# Reading a nanobody interface on a lytic transglycosylase

The binder covers a mostly helical surface of its target, rich in tryptophan and tyrosine side chains. Leucines and a methionine add greasy patches, and charged residues, an arginine and a glutamate among them, offer partners for salt bridges. The target is a lytic transglycosylase domain-containing protein from Pseudomonadota, an enzyme family that cuts the glycan strands of the bacterial cell wall. The binder is a nanobody, which reaches the surface with three loops, CDR1, CDR2 and CDR3.

Structures and outcomes alike are computed: each mutation's effect was inferred from how a model predicted the complex, not from a measurement.

Target sequence: MLKSSMAFKRLARVPLILLLALGGLAKAHADCWASAGERHRIDPLLLLAIAKVESSMNPKAINWNKNGTCDLGLMQINSANFPVLAAQGFDREKLIDACASIEAGAIMLSGFIKKHGYTWTAVGAYNAGSSPSRAAARKAYATKVWNVYREVHMNPEKHRQLLEKWRSMR

Starting nanobody: QVQLQESGGGLVQAGGSLRLSCAVSGISISTYAMYWYRQAPGKQRELVAIIFVFGEIEYADSAKGRFTISRDNTKNTVYLQMDNLKPEDTAVYYCNALRGSRSYWGQGTQVTVSS

Folding the sequences together gives this model.
């Protein structure tokens, strides 16, 4: 029953009715992080840290870029990637869904991992691309993600707060 | 089955050194953050060191300057080099692998530092 899941996080005290509903929804979304991480061999906490940096955990975030593209959803998927993602079953309408955004973000990061290895360079490329001229931008973005990633590993309360914010904004 | 097996503990005189190993099977440590914890009798388990998935390292204050965590992904093994050991380092040392909600623990290895 209680194995390791109890020690580190979760299962905040919530009124009974609210707990059952939130528990079901939280479990479904927690499965999406774990599922995407398993499928792409990416630490789910790294995907969570990217979501925090990209959208502040808001699955409905939309940001319009000067070049006419937009960044959509929890993982801020750039619209230039929609044709590639649509070929994999992720049309634009699905990318505002939190779980679809997580999976799409993992697909994009996986492509950078293939190019750069499983490294902070790949994480930086998620935001800044792979061009040699963008090295400083990659490092700056990777530093932001590292700060969140480190914090959720070292501080269970911060991890829980991010998950609560995510649930409240879905 | 996932198994973490610590080794390298034992009895050592103050000022001495030990190297702990944590051999891992059933998972690849290359995608996990790896931890060393210790627990002295009557004390709470405490963090000693972390090596994160991309190689960043954190130490508890009590370990800084004396202990070195490292990993060898090709051998699926994590190490803790402990130098200048003190009697207050006496504890059971545990290896832990963490990725998301997946957490695996070893059974621990005893380190005893005599004066």
């Amino acid at each position: 029953m209680l194995k390791s899941s109890m020690a580190f996080k979760r299962l905040a005290r919530v009124p009974l009715i609210l707990l059952l509903a939130l528990g079901g929804l939280a479990k479904a979304h927690a499965d999406c992080w774990a599922s995407a991480g398993e499928r792409h061999r990416i630490d789910p906490l790294l995907l969570l840290a990217i979501a925090k940096v990209e959208s502040s955990m808001n699955p409905k975030a939309i940001n319009w870029n000067k070049n006419g593209t937009c960044d959509l959803g929890l993982m801020q998927i750039n619209s230039a990637n929609f044709p590639v993602l649509a070929a994999q079953g992720f049309d634009r309408e699905k990318l505002i869904d939190a779980c679809a955004s997580i999976e799409a973000g993992a697909i994009m990061l996986s492509g950078f991992i293939k190019k750069h290895g499983y490294t902070w360079t790949a994480v930086g490329a998620y935001n800044a691309g792979s061009s040699p001229s963008r090295a400083a931008a990659r490092k700056a973005y990777a530093t932001k993600v590292w700060n969140v990633y480190r914090e959720v590993h070292m501080n269970p309360e911060k991890h829980r707060q991010l998950l609560e914010k995510w649930r409240s904004m879905r | 089955q996932v198994q973490l097996q610590e080794s390298g503990g034992g009895l050592v005189q103050a000022g001495g050194s030990l190297r702990l190993s944590c051999a891992v099977s059933g998972i690849s440590i290359s995608t996990y953050a790896m931890y060393w914890y210790r627990q002295a009798p009557g004390k709470q388990r405490e963090l000693v060191a972390i090596i994160f998935v991309f190689g960043e390292i954190e130490y508890a204050d009590s370990a800084k300057g004396r202990f070195t965590i490292s990993r060898d992904n090709t051998k699926n093994t994590v190490y803790l080099q402990m130098d200048n050991l003190k009697p207050e380092d006496t504890a059971v040392y545990y290896c832990n692998a963490l990725r998301g909600s997946r957490s695996y623990w070893g059974q621990g290895t005893q380190v005893t530092v005599s004066s």

Residues are numbered sequentially along each chain, not by an antibody scheme. Each design was compared with the template, the best design so far, and its mutations were carried forward only if it was predicted to be better.

In the starting model, the binder's F54 (CDR2) sat among the target's L46, Y118, T119 and W120. Its neighbor F52 lay against W146, Y149, R150 and H153, and E58 formed a salt bridge with R150. In CDR1, Y35 hydrogen-bonded to H153. In CDR3, R99 and R102 both paired with the target's E38.

## CDR3 beside the first helices

With the starting nanobody as the template, S101Y kept predicted affinity for the target at baseline, so S101 stayed. The serine had no lasting contact with the target. The tyrosine reached the target's D31 and A34, but the salt bridge between the binder's R99 and E38 disappeared. The new contacts may simply have offset the lost charge pairing.

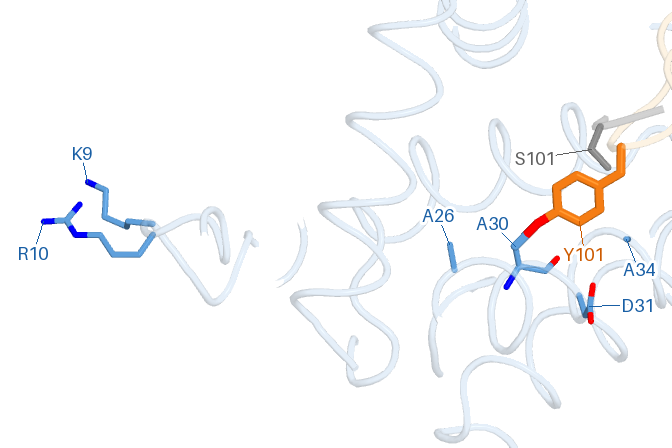
S101Y near the target's D31 and A34, with the old side chain in gray, the new one in orange and the target's residues in blue. Each close-up shows one of several predicted models, with close polar atoms joined by dashes; only those that persist from model to model count as bonds in the text.

## CDR2 and CDR1 on the aromatic surface

When introduced together, F52E/E58R severely impaired predicted binding to the target. F52 had rested against W146, Y149, R150 and H153, while E58 had paired with R150. The model could not place the new side chains reliably. E58R sets positive charge against positive charge at R150, and F52E gives up an aromatic ring, so both changes plausibly hurt, but the pair can't be split.

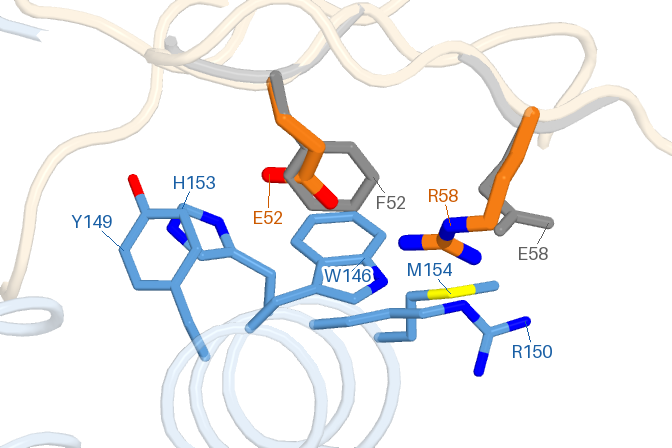
F52E/E58R laid onto the earlier design's pose, with the target's W146, Y149, R150, H153 and M154.

The verdict on Y35F/F54Y was a much impaired binder, again by prediction. Y35 had hydrogen-bonded to both the backbone and the side chain of the target's H153, and phenylalanine has no hydroxyl with which to do so. F54Y added a hydroxyl in a largely greasy pocket. Either change could have contributed, and no dependable pose emerged to show which mattered more.

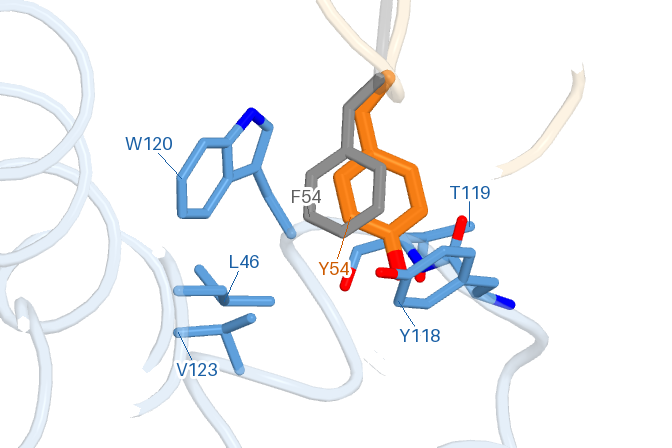
F54Y laid onto the earlier design's pose, with the target's L46, Y118, T119, W120 and V123.

## The tip of CDR3

G100A was scored against the template, and its predicted binding was judged far better. It became the new template. The backbone at position 100 had hydrogen-bonded to the target's D43; in the new model it bonded to H159 instead. CDR1 moved into closer contact, with T31 touching I42 and its backbone bonding to Y118, while A33 met H153. In exchange, R102 lost its salt bridge with E38. Alanine adds only a small methyl group, and the contacts don't fully explain so large a gain.

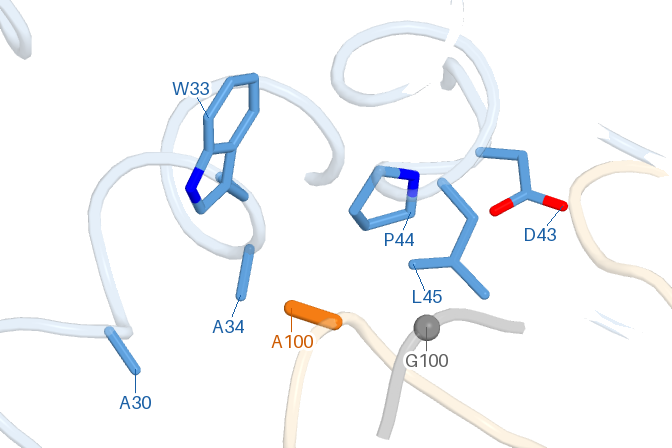
G100A near the target's W33, A34, D43, P44 and L45.

## F54 and its neighbors

Predicted binding to the target after F54L was reduced. In the current template, F54 touched L46, Y118, T119, W120 and V123; leucine kept all but V123. The CDR1 contacts that had arrived with A100 also went, though R102 regained its salt bridge with E38. Leucine is smaller than phenylalanine and has no aromatic ring, so it probably filled the pocket less well.

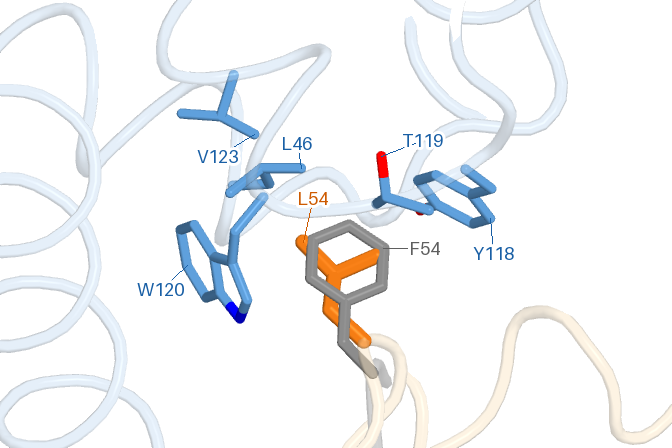
F54L in the pocket formed by the target's L46, Y118, T119, W120 and V123.

With the same template as the baseline, F54V/E56Q sharply lowered predicted affinity for the target. E56 had hydrogen-bonded to W120 and lain against W120 and W146. Valine is much smaller than phenylalanine, and glutamine lacks glutamate's charge. The variant had no trustworthy pose, so the two effects remain tangled.

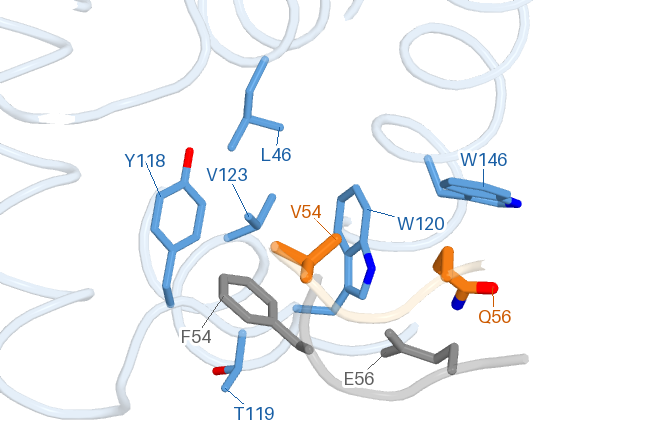
F54V/E56Q near the target's L46, Y118, T119, W120, V123 and W146.

When introduced into the template, Y35Q/F54M strongly impaired predicted binding to the target. M54 kept all five of the phenylalanine's contacts, but Q35 held none of the tyrosine's contacts with H153, and the whole binder shifted. The visible loss at the mutated positions is therefore at 35, where glutamine has no aromatic ring. That points to Y35Q without proving it, since neither change was tested alone.

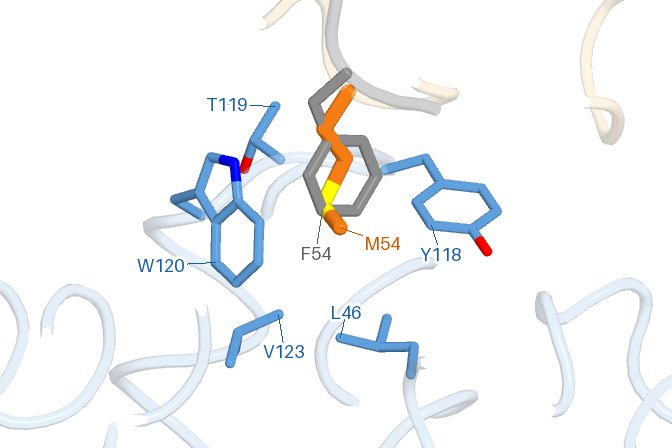
F54M near the target's L46, Y118, T119, W120 and V123.

Y35D/F52E was predicted to be a much impaired binder. Both mutations replaced an aromatic ring with an acid, at positions that had contacted H153 and the W146, Y149 and R150 cluster. Negative charge is a poor substitute for ring packing, which may be why the model found no convincing placement. Here too, the shares of the two mutations are unknown.

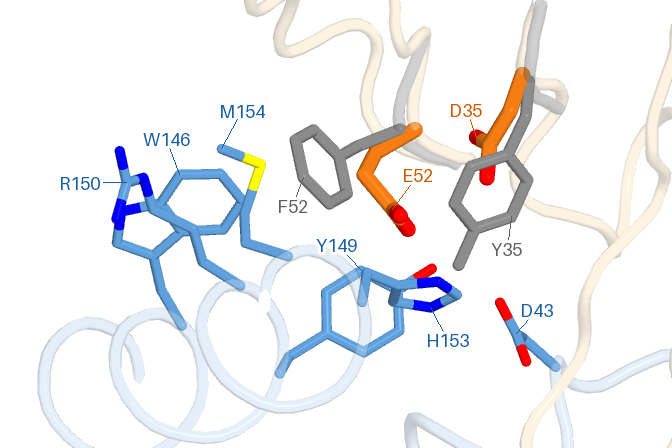
Y35D/F52E laid onto the earlier design's pose, with the target's D43, W146, Y149, R150, H153 and M154.

## CDR1 along the loop at R41 to D43

T31H was scored against the template, and its predicted binding was judged better, so H31 was carried forward. T31 had touched R41 and I42, with its backbone bonded to Y118. H31 lay against R41 and Y118, and its backbone bonded to that of D43. Elsewhere, A100 now touched A34 and P44, and S101 hydrogen-bonded to D31. The larger, aromatic histidine may have helped by reaching Y118.

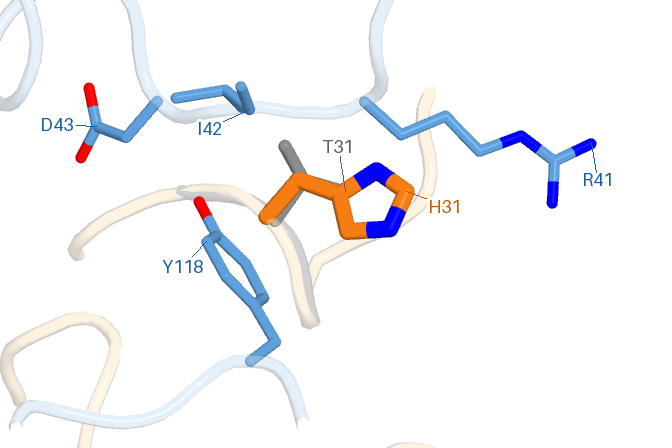
T31H near the target's R41, I42, D43 and Y118.

## Positions 54 and 100 with H31 in place

Predicted binding to the target after F54L, now tried alongside H31, was greatly reduced. Leucine held on to Y118 and W120 but lost L46, T119 and V123. H31 lost its backbone bond to D43, although it gained a hydrogen bond to R41. As before, the smaller side chain without a ring probably left the pocket underfilled.

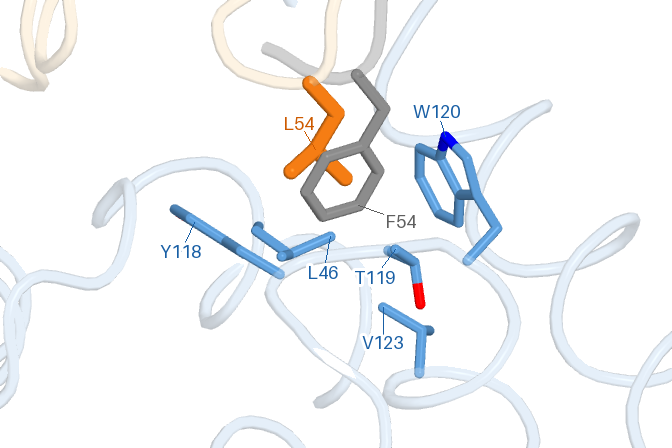
F54L, in the design carrying H31, near the target's L46, Y118, T119, W120 and V123.

With the H31 design as the baseline, A100G lowered predicted affinity for the target. The backbone bond at position 100 went back from H159 to D43, and the contacts with A34 and P44 vanished. R99 picked up hydrogen bonds to the backbones of G37 and I42, but contacts from H31, Y32 and A33 fell away. Glycine has no side chain to rest against A34 and P44, which probably accounts for part of the loss.

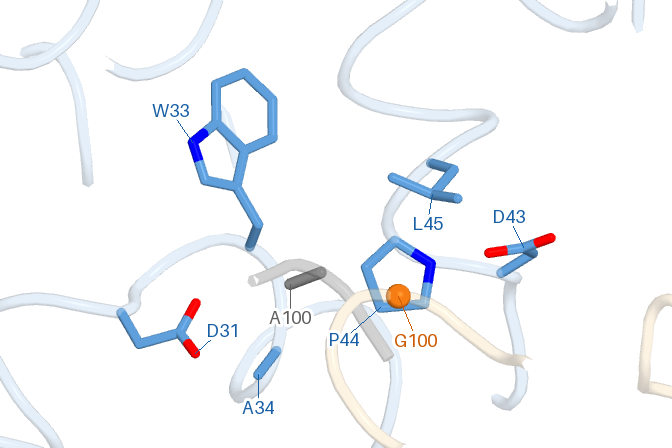
A100G near the target's D31, W33, A34, D43, P44 and L45.

When introduced into the template, F54H severely impaired predicted binding to the target, and the model settled on no reliable pose. Histidine is aromatic, but its ring is smaller and more polar than phenylalanine's. That polarity probably suits a pocket lined by L46, W120 and V123 poorly.

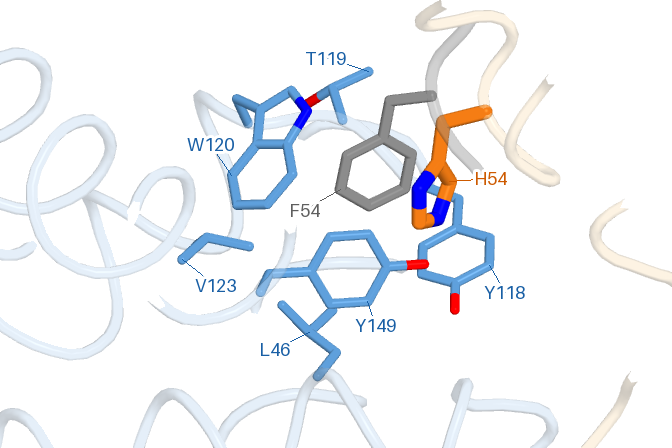
F54H near the target's L46, Y118, T119, W120, V123 and Y149.

F54I was predicted to be a much impaired binder. Isoleucine still touched Y118, T119 and W120, but L46 and V123 were lost. So was the hydrogen bond between the neighboring E56 and W120. Isoleucine is greasy enough for the pocket, so its smaller size and missing ring are the likelier problems.

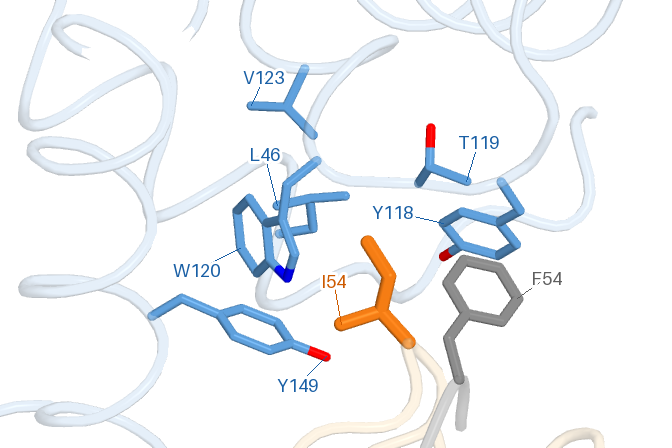
F54I, with the old binder laid onto the new pose, near the target's L46, Y118, T119, W120, V123 and Y149.

## I50 and L98 under the loops

I50T was scored against the template, and its predicted binding was judged far worse. I50, in CDR2, had rested on the target's H153 and M154; threonine kept only M154. V53 gained a backbone hydrogen bond to Y149, while A100 lost P44. Threonine is smaller and more polar than isoleucine, so it likely gave weaker greasy contact here.

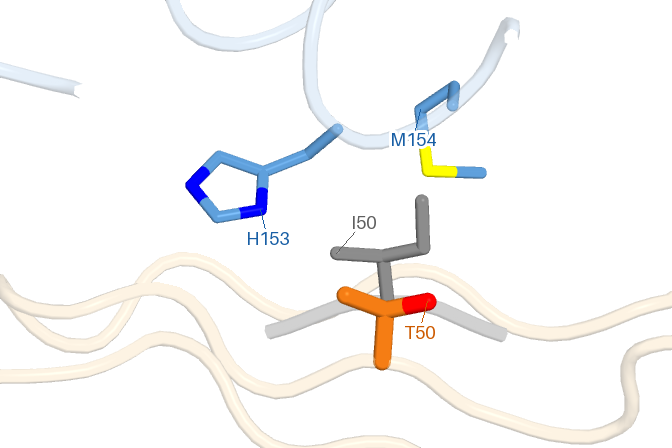
I50T near the target's H153 and M154.

Predicted binding to the target after L98R was greatly reduced. L98, in CDR3, had touched L45 and H159. The arginine made no lasting contact, and the binder shifted. Other arginines gained partners, including a salt bridge between R102 and E38, yet several CDR1 contacts were lost. A bulky positive charge was probably a poor replacement for leucine beside L45.

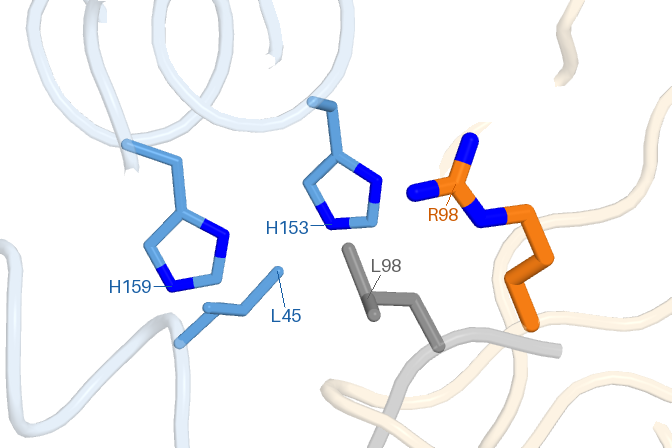
L98R near the target's L45, H153 and H159.

## Paired changes across the loops

With the template as the baseline, F54D/A100H strongly lowered predicted affinity for the target. Aspartate put a charge where a greasy ring had been, and histidine put a much larger side chain where a methyl had touched A34 and P44. Both look unfavorable, but the model gave no firm pose from which to divide the blame.

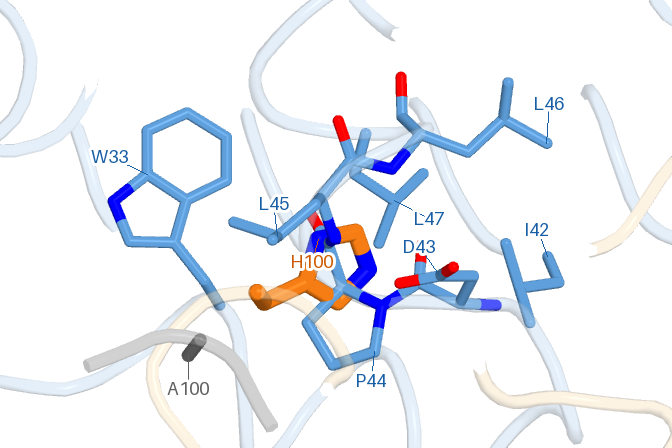
A100H laid onto the earlier design's pose, with the target's W33, I42, D43, P44, L45, L46 and L47.

When introduced into the template, A33M/R99Y severely impaired predicted binding to the target. M33 still touched H153, as the alanine had. Y99 hydrogen-bonded to the backbone of R41, but the salt bridge from R99 to E38 was gone and the pose moved. Tyrosine can't replace arginine's positive charge, a likely cost, though the larger M33 may also have played a part.

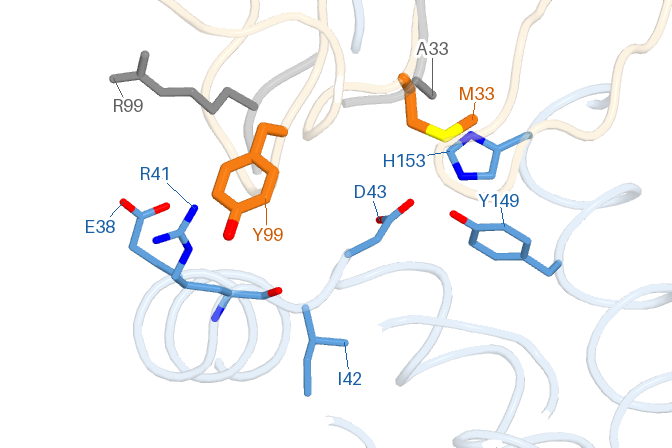
A33M/R99Y, with the old binder laid onto the new pose, near the target's E38, R41, I42, D43, Y149 and H153.

H31T/Y32V was predicted to be an improved binder, and both mutations were carried forward. T31 returned to R41 and I42, giving up the histidine's contact with Y118 and its backbone bond to D43. Y32 had touched P44, whereas V32 only grazed D43. V53 gained D43 but lost Y118. The contacts don't explain this gain, and the pair leaves open which mutation mattered.

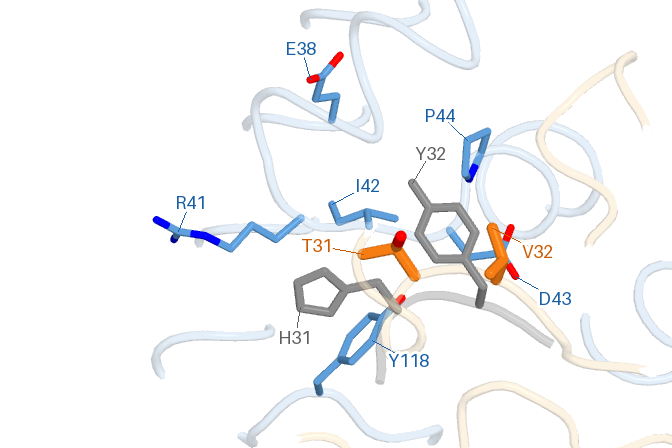
H31T/Y32V near the target's E38, R41, I42, D43, P44 and Y118.

## The best design

That last design was the overall best, predicted to be far better than the starting nanobody and modelled with a confident interface. With position 31 back to threonine, it differs from the start only by Y32V and G100A.

Best nanobody: QVQLQESGGGLVQAGGSLRLSCAVSGISISTVAMYWYRQAPGKQRELVAIIFVFGEIEYADSAKGRFTISRDNTKNTVYLQMDNLKPEDTAVYYCNALRASRSYWGQGTQVTVSS

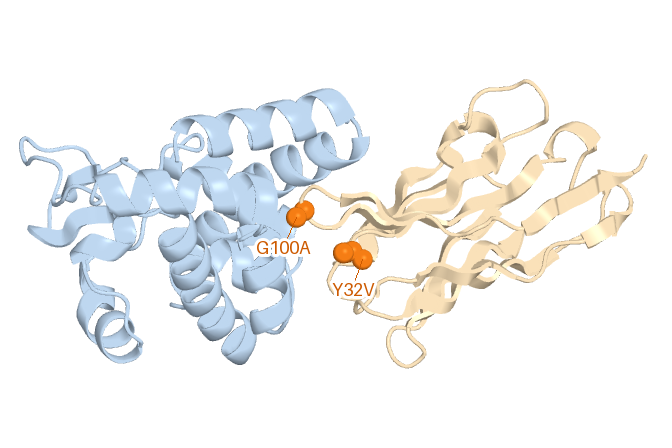
The whole final complex, with the target in pale blue, the binder in pale orange and the side chains that differ from the start as orange spheres.

## What this target wants from a binder

The predictions favor a large, greasy aromatic side chain at position 54, in the pocket of L46, Y118, T119, W120 and V123. Leucine, isoleucine and histidine each did worse there on their own. Tyrosine, valine, methionine and aspartate appeared only in losing pairs, so their own effects are less certain.

Around H153 and M154, they favor isoleucine over threonine at 50. Leucine at 98, against L45 and H159, was preferred to arginine. Keeping Y35 and F52 looks wise, since every design that changed either was predicted to do far worse, but always with a second mutation present.

Charge should match its partner: E58 faces R150, and R99 faces E38. The designs that removed these pairings by mutation support that only tentatively, because each carried another change. The same caution applies to keeping E56 beside W120.

Position 100 favors alanine over glycine, a preference seen in both directions, and histidine there failed only as part of a pair. CDR1 is more forgiving at 31, where both threonine and histidine featured in improved designs; valine at 32 is promising but was never tested alone. Above all, the predictions advise against shrinking the ring at 54 or placing a charge at 98.